Target: dihydroneopterin aldolase, from Archaea.

Target sequence: MPGDRETLADSRFRCNDRERACFEAGIKMATIYHQFVGTPFCERNVGDLEKTIAECIKVQPYVRDAEVSIRRGCGDKEDQYSYTSLTGDMIDATVVVELGGASVKAVMRYDAELGYPLMYIEDIQ

Starting nanobody sequence: QVQLQESGGGLVQPGGSLRLSCAASGFTVSKALMYWVRQAPEKGLEWVSTIFGDFGNTYYKDSVKGRFTVSRDNAKNTLYLQMNSLKPEDAAQYYCAAIVFSSYGVISYRGQGTQVTVSS

Modelled complex:
């Protein structure tokens, strides 16, 4: 059943393994951003949230590794002692996708010069 | 199909108690990140409590700590919020939220909410 679904899905791709690995890495970056931004957390549980995001991504197709770090910025002064909501500029994430013989490392990292969290491919092998 | 249905809200006097339920379908509550938020009139969403899936670790906003208890019943696939010693400032629409993940994706959900009214 899952293996049959994956085989059928693979048949839809008109690209090589490297190109598909980049596409899959992009999907995982977008998943982190769109599904976890807005999640409330506090100083006491930020480590649990970091681990949860990483584990959620690791179970996705083709993911070899995922690491997530949340910067607890000084920018949310109203809620700094009780809780804050996760924003994209707080997230530092790395995802490694392996598919076929290809390996891709994608990152999400706030870029101060750009003023937003940039998602990009850092390495392709 | 994932669904979250809250219930158990109502009218209570100050010092009273209510137990909110969040019945979940389409995923296993013990494997999701689940939390409660609330919204009073003219206020934004306010975090109340979180329970993490794997460890079952629980966390509370300071103002409800000691009065509220978040828990889950895996057999009923239901998240609970036991609210004791209720105060007028606890009156709000209470929402159950979940971040659900599997090998098929990660999606966040929030229920329709249940109203808690504390009359003075």
């Amino acid at each position: 059943m899952p293996g049959d679904r994956e085989t059928l899905a693979d048949s839809r791709f008109r690209c090589n393994d490297r190109e598909r690995a980049c596409f899959e890495a992009g999907i995982k970056m977008a998943t982190i951003y769109h599904q976890f931004v807005g999640t409330p957390f506090c100083e006491r549980n930020v480590g649990d949230l970091e681990k949860t995001i990483a584990e959620c991504i690791k179970v996705q197709p083709y993911v070899r590794d995922a690491e997530v770090s949340i910067r607890r910025g000084c920018g949310d002064k109203e809620d700094q002692y009780s809780y804050t909501s996760l924003t994209g500029d707080m997230i530092d994430a790395t995802v490694v996708v392996e598919l076929g013989g290809a390996s891709v490392k994608a990152v999400m990292r706030y870029d101060a010069e750009l003023g937003y969290p940039l998602m990009y491919i850092e390495d392709i092998q | 199909q994932v669904q979250l249905q809250e219930s158990g809200g109502g009218l209570v006097q100050p010092g009273g108690s209510l137990r909110l339920s969040c019945a979940a379908s389409g995923f296993t509550v013990s494997k999701a990140l689940m939390y409660w938020v609330r919204q009073a009139p003219e206020k934004g969403l306010e975090w109340v409590s979180t329970i993490f899936g794997d460890f079952g670790n629980t966390y509370y906003k300071d103002s409800v700590k000691g009065r509220f208890t978040v828990s889950r019943d895996n057999a009923k696939n239901t998240l609970y919020l036991q609210m004791n010693s209720l105060k007028p400032e606890d009156a709000a629409q209470y929402y159950c939220a979940a971040i659900v993940f599997s090998s098929y994706g990660v999606i966040s959900y929030r229920g329709q909410g249940t109203q808690v009214t504390v009359s003075s």

All structures and binding effects described here are computed predictions, not measurements.

## Variant 1: F52N

Is F52N better, worse or the same for target binding compared with the starting design, our initial baseline?

Prediction: Far worse. In the baseline, binder Phe52 in CDR2 (numbering is sequential along each chain) rests against target Asn45, Asp48 and Leu49. With the smaller, polar asparagine, the nanobody cannot be placed reliably, suggesting that this patch needs a broad nonpolar face. Phe52 stays.

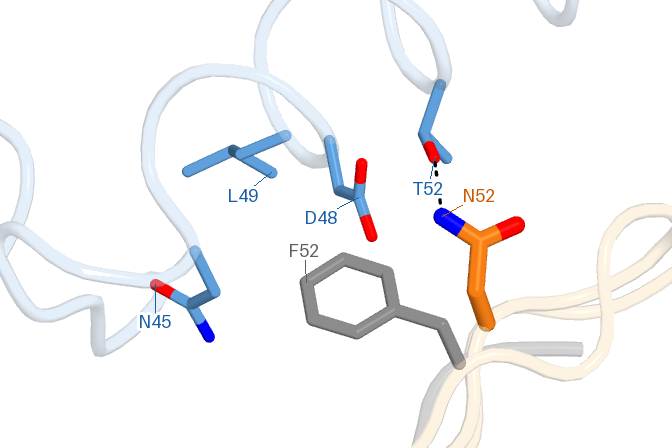
F52N beside target Asn45, Asp48, Leu49 and Thr52, with the old side chain gray, the new one orange and target residues blue. The close-ups each come from a single predicted structure, whose polar contacts are dashed; the text counts only contacts that most of the models share.

## Variant 2: S103K

Is S103K likely to hurt the interaction with the target?

Prediction: No, it should help. Serine and lysine at this CDR3 position both only graze target Val59, Gln60 and Pro61, so local contacts do not explain the gain. Elsewhere, binder Asp62 gains a salt bridge to target Arg44, possibly an indirect effect. S103K joins the baseline.

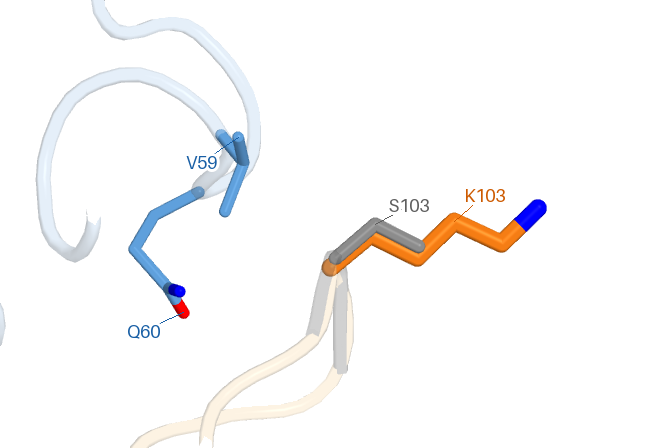
S103K beside target Val59 and Gln60.

## Variant 3: S108K

Relative to the baseline, is S108K expected to bind more tightly or more loosely?

Prediction: Neither; modelled affinity is about the same. Lysine keeps this CDR3 position's backbone hydrogen bond to target Gln35 and adds hydrogen bonds to the backbone of target His34 and Val37. The cost of immobilizing a long side chain may offset them. Ser108 stays.

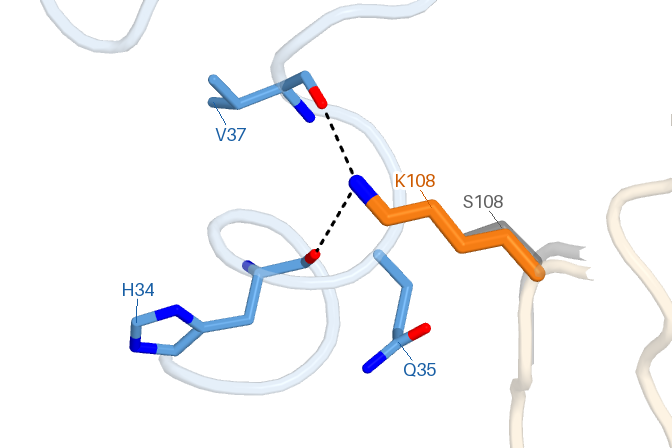
S108K with target His34, Gln35 and Val37.

## Variant 4: S108G

Does S108G undermine what the baseline already does well?

Prediction: Yes, severely. Binder Ser108 bonds to target Gln35 through its backbone, as glycine could in principle, yet no dependable complex emerges. Since lysine is tolerated, glycine's flexibility is a likelier cause than the missing hydroxyl. The mutation is dropped.

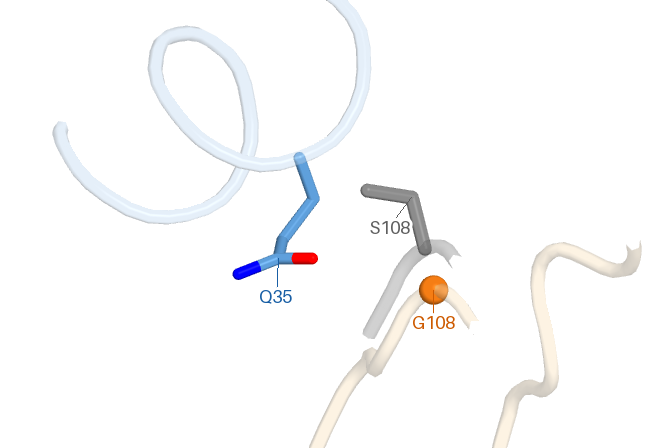
S108G next to target Gln35.

## Variant 5: Y59F

Does the Y59F variant lose predicted affinity?

Prediction: Yes, a great deal. Binder Tyr59 in CDR2 lies against target Arg44, Asn45 and Asp48 and hydrogen-bonds to that aspartate. Phenylalanine lacks only the hydroxyl, but leaves the binding arrangement uncertain, which points to the hydrogen bond as an anchor. Tyr59 stays.

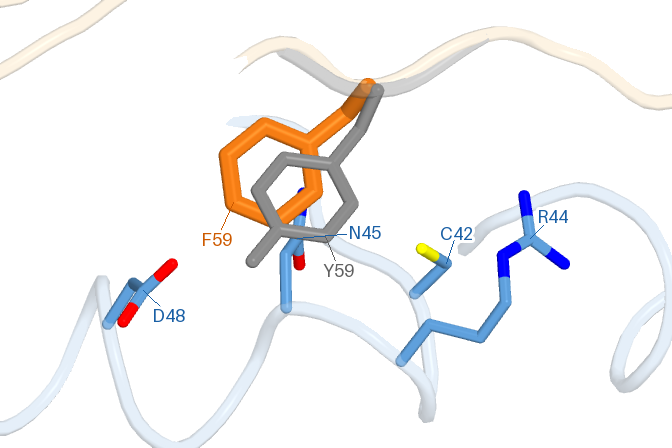
Y59F laid onto the earlier design's pose, with target Cys42, Arg44, Asn45 and Asp48.

## Variant 6: F101L

Is F101L expected to bind better than the baseline, worse or the same?

Prediction: Much worse. Binder Phe101 in CDR3 presses on Cys56 in a target helix, whereas the leucine variant finds no convincing placement. Leucine is also hydrophobic, so the ring's reach or flat shape probably matters. Phe101 is kept.

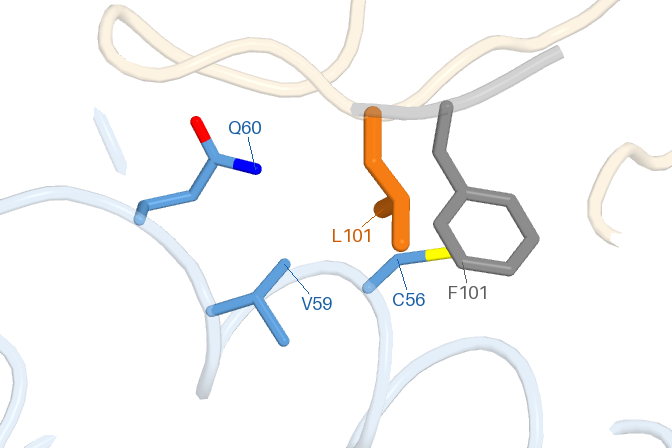
F101L near target Cys56, Val59 and Gln60.

## Variant 7: V106A

Is V106A likely to harm the interaction?

Prediction: Yes, it likely does serious harm. Binder Val106 in CDR3 nestles among the target's helical residues Thr31, Gln35 and Phe36. Alanine gives no trustworthy bound structure, plausibly because one methyl group leaves this space underfilled. Val106 stays.

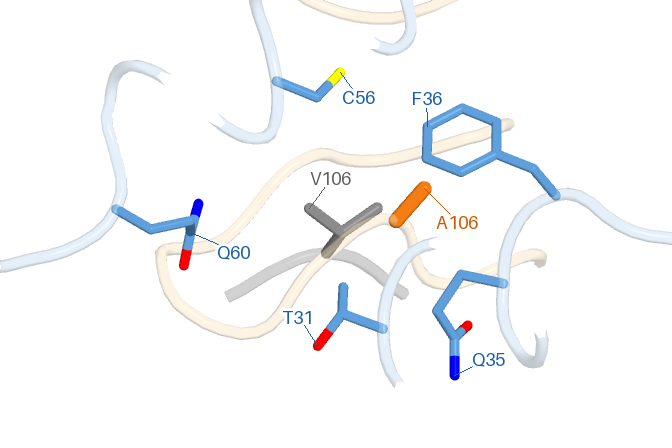
V106A laid onto the earlier design's pose, with target Thr31, Gln35, Phe36, Cys56 and Gln60.

## Variant 8: G53P+I107H

Is G53P+I107H modelled as a tighter or a looser binder than the baseline?

Prediction: Tighter. Binder Gly53 in CDR2 has no consistent target contact, while proline leans on target Thr52. In CDR3, His107 only brushes target Gln35, as Ile107 does. Proline's added packing and rigidity could explain the gain, but neither mutation is tested alone. Both enter the baseline.

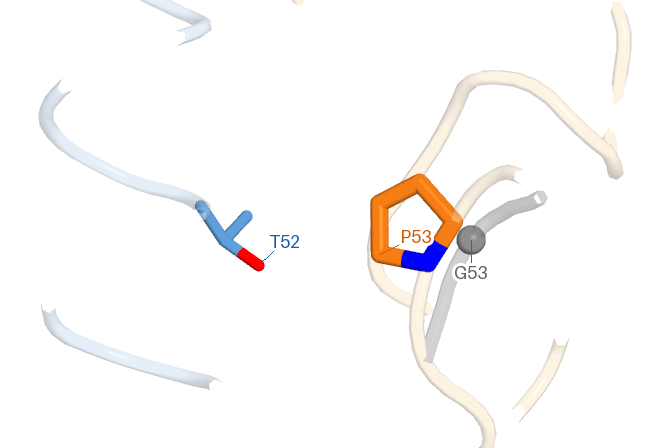
G53P beside target Thr52.

## Variant 9: I99L

Does I99L undermine the baseline's predicted hold on the target?

Prediction: No, it keeps pace. Binder Ile99 in CDR3 sits against target Phe36 and Thr39; leucine only skims these and Gln35. Binder Phe52 loses its packing with target Thr52, and binder Val106 trades packing with target Thr31 for a backbone hydrogen bond to Gln35. These shifts may roughly cancel. Ile99 stays.

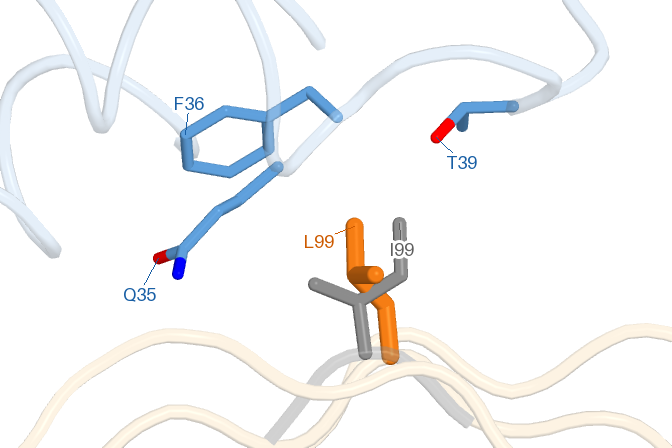
I99L with target Gln35, Phe36 and Thr39.

## Variant 10: Y35D

Is the Y35D variant expected to lose affinity?

Prediction: Yes, the loss is large. Binder Tyr35 in CDR1 covers target Pro40, while aspartate makes no lasting contact. Binder framework residue Trp47 also loses its backbone hydrogen bond to target Tyr83. A short, charged side chain is probably a poor partner for proline's nonpolar ring. Tyr35 is kept.

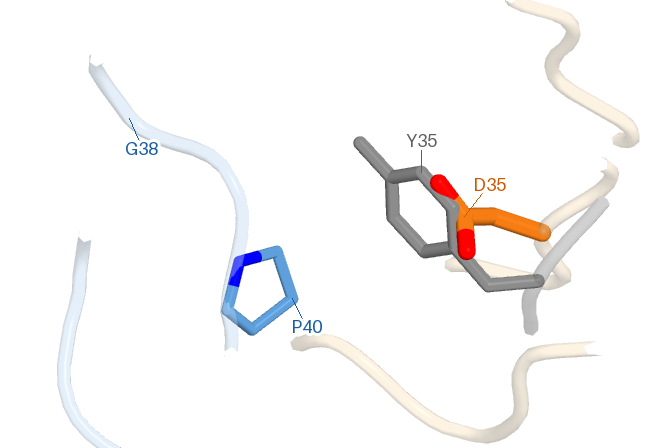
Y35D near target Gly38 and Pro40.

## Variant 11: G105V+V106Y

For modelled binding, is G105V+V106Y better than the baseline, worse or the same?

Prediction: Far worse. Binder Gly105 in CDR3 makes a backbone hydrogen bond to target Gln60, which valine loses. Binder Tyr106 keeps the packing with target Thr31 but gives up Gln35 and Phe36, although binder Tyr104 now meets target Pro61. Added bulk may displace the loop, but this pair cannot show which mutation is responsible. Neither is kept.

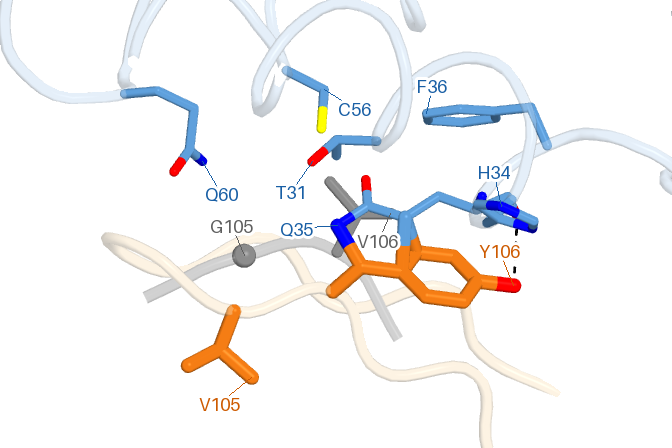
G105V+V106Y among target Thr31, His34, Gln35, Phe36, Cys56 and Gln60.

## Variant 12: P53Y

Is P53Y likely to hurt the interaction?

Prediction: No, it probably stays about the same. Tyrosine at binder position 53 rests on target Thr52 just as proline does. The larger ring gains no further partner, suggesting that there is spare room here but little reward for filling it. Pro53 stays.

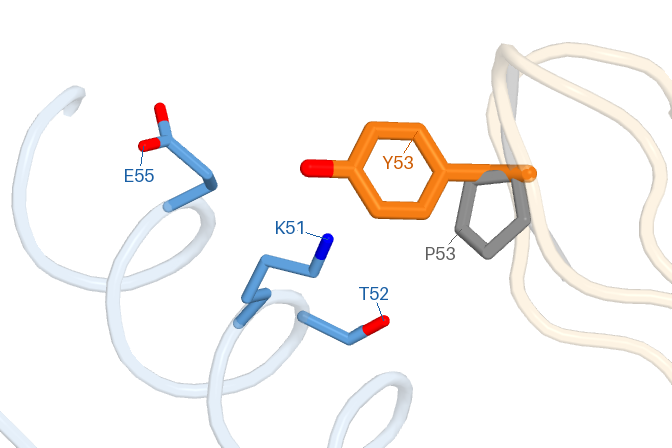
P53Y with target Lys51, Thr52 and Glu55.

## Variant 13: F52W+N57L

Relative to the baseline, should F52W+N57L bind more tightly or more loosely?

Prediction: Far more loosely. Binder Trp52 still covers target Asn45, Asp48 and Leu49, but hydrogen-bonds to Thr52 instead of packing against it. Also in CDR2, nonpolar Leu57 cannot replace Asn57's hydrogen bond to target Asp48. Binder Pro53 and Tyr59 lose packing with target Thr52 and Asp48, respectively. Crowding, the lost bond or both may be responsible, and the pair is dropped.

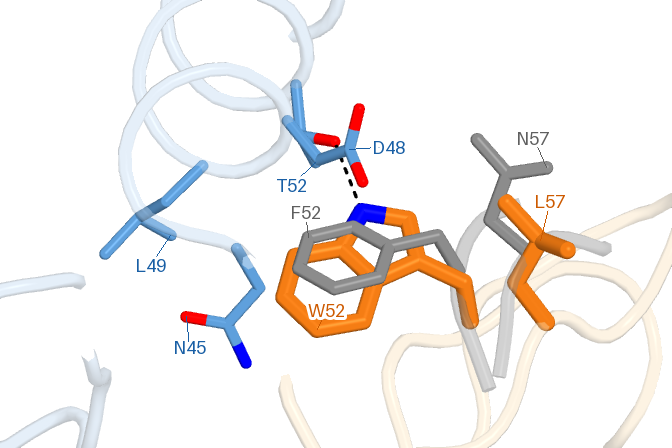
F52W+N57L beside target Asn45, Asp48, Leu49 and Thr52.

## Variant 14: I99W

Does I99W undermine what the baseline does well?

Prediction: Yes, badly. Where binder Ile99 packs against target Phe36 and Thr39, tryptophan lies on Gln35 and Phe36 and hydrogen-bonds to Thr39. However, binder Val106 loses target Thr31 and Gln35 while picking up Cys56. As leucine is tolerated, the large indole probably disrupts its neighbour's fit. Ile99 remains.

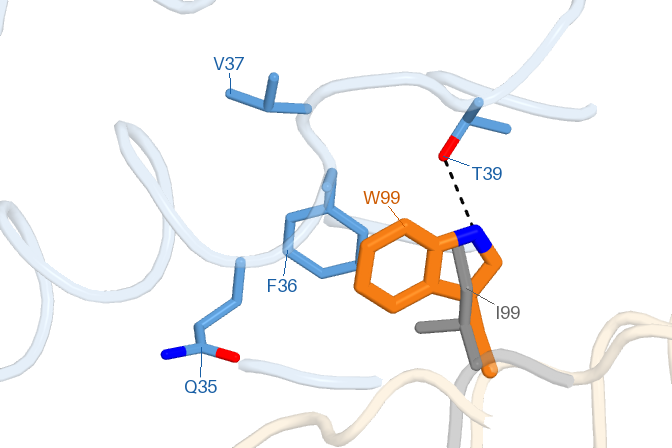
I99W with target Gln35, Phe36, Val37 and Thr39.

## Variant 15: F55D

Does the F55D variant lose predicted affinity?

Prediction: No, it gains affinity. Neither phenylalanine nor aspartate at this CDR2 position touches the target consistently, so contacts do not explain the result. Aspartate may simply suit a water-exposed site better. F55D joins the baseline.

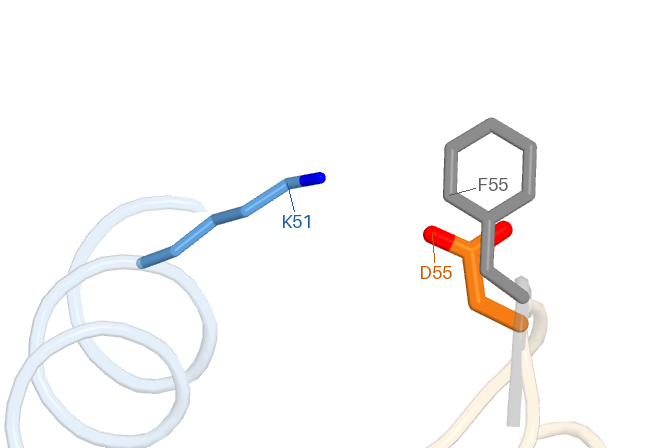
F55D shown with target Lys51.

## Variant 16: P53L

Is P53L expected to bind better than the baseline, worse or the same?

Prediction: About the same. Leucine preserves the packing with target Thr52, and binder Phe101 adds contact with target Val59. Proline, tyrosine and leucine fare alike here, so proline's rigidity appears unnecessary. Pro53 stays.

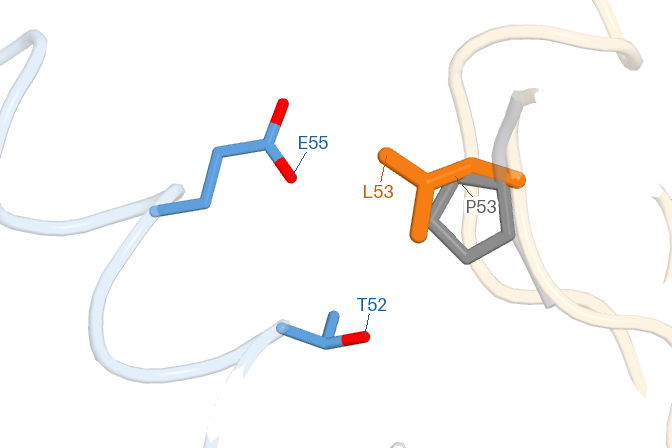
P53L near target Thr52 and Glu55.

## Variant 17: V106Y

Is V106Y on its own likely to hurt the interaction?

Prediction: Yes, it likely hurts it greatly. Binder Tyr106 retains valine's target partners Thr31, Gln35 and Phe36, adds Ile32 and Gln60, and hydrogen-bonds to the backbone of target Lys28 and Ile32. These extra contacts do not explain the decline. With alanine also faring poorly, the site seems to favor valine's size and shape. Val106 is kept.

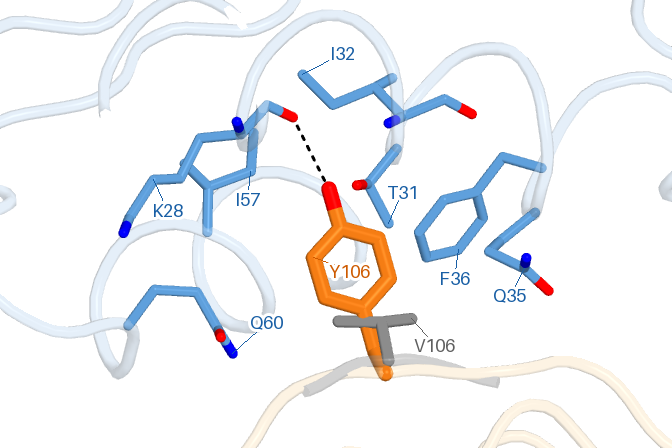
V106Y among target Lys28, Thr31, Ile32, Gln35, Phe36, Ile57 and Gln60.

## Variant 18: N57Q+S102E

Is N57Q+S102E modelled as a tighter or a looser binder than the baseline?

Prediction: Looser. Binder Gln57, one methylene longer than asparagine, loses the hydrogen bond to target Asp48. In CDR3, Glu102 keeps serine's backbone bond to target Gln60, while binder Tyr104 and Val106 gain packing with target Pro61 and Cys56, respectively. The lost bond is a plausible cause, but the added charge cannot be excluded. Neither mutation is kept.

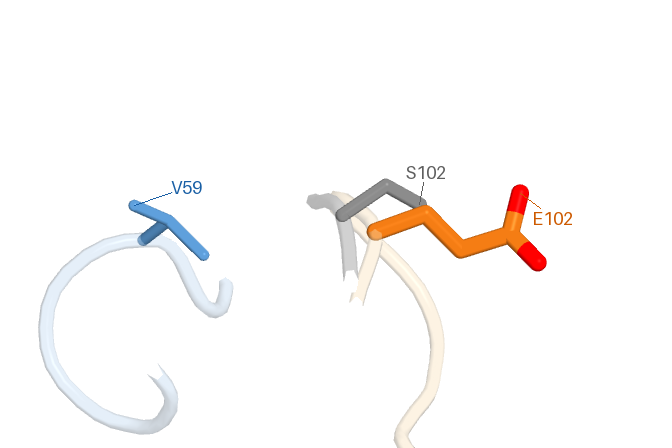
S102E beside target Val59.

## What this target wants from a binder

The best design overall carries G53P+F55D+S103K+I107H. It is predicted to bind far better than the start, with a confidently modelled interface.

Final sequence: QVQLQESGGGLVQPGGSLRLSCAASGFTVSKALMYWVRQAPEKGLEWVSTIFPDDGNTYYKDSVKGRFTVSRDNAKNTLYLQMNSLKPEDAAQYYCAAIVFSKYGVHSYRGQGTQVTVSS

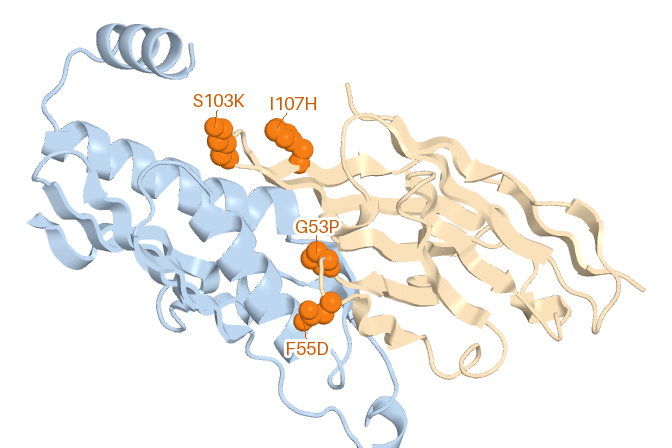
The whole final complex, with the target pale blue, the binder pale orange and side chains that differ from the start as orange spheres.

The predictions favor aromatic binder residues over the target's stretch from Pro40 to Thr52. Binder Tyr35 and Trp47 share target Pro40, with Trp47 also engaging target Cys42 and Tyr83, while binder Phe52 spans target Asn45, Asp48, Leu49 and Thr52. Target Asp48 appears to want precisely placed hydrogen-bond donors: the hydroxyl of binder Tyr59 and probably the amide of binder Asn57, which is changed only in paired mutations.

In CDR3, they favor closely fitted hydrophobic side chains: isoleucine or leucine at 99, phenylalanine at 101 against target Cys56, and valine at 106 against target Thr31, Gln35 and Phe36. Backbone hydrogen bonds tie binder Ser102 and Gly105 to target Gln60, and binder Ser108 to target Gln35.

The predicted gains come at the margins of the interface, from binder Lys103, Asp55 and the Pro53 and His107 pair, with tyrosine or leucine also acceptable at 53. The predictions argue against shrinking the binder's side chains at 35, 52, 101 or 106, putting large aromatics at 99 or 106, removing the hydroxyl at 59, or placing glycine at 108.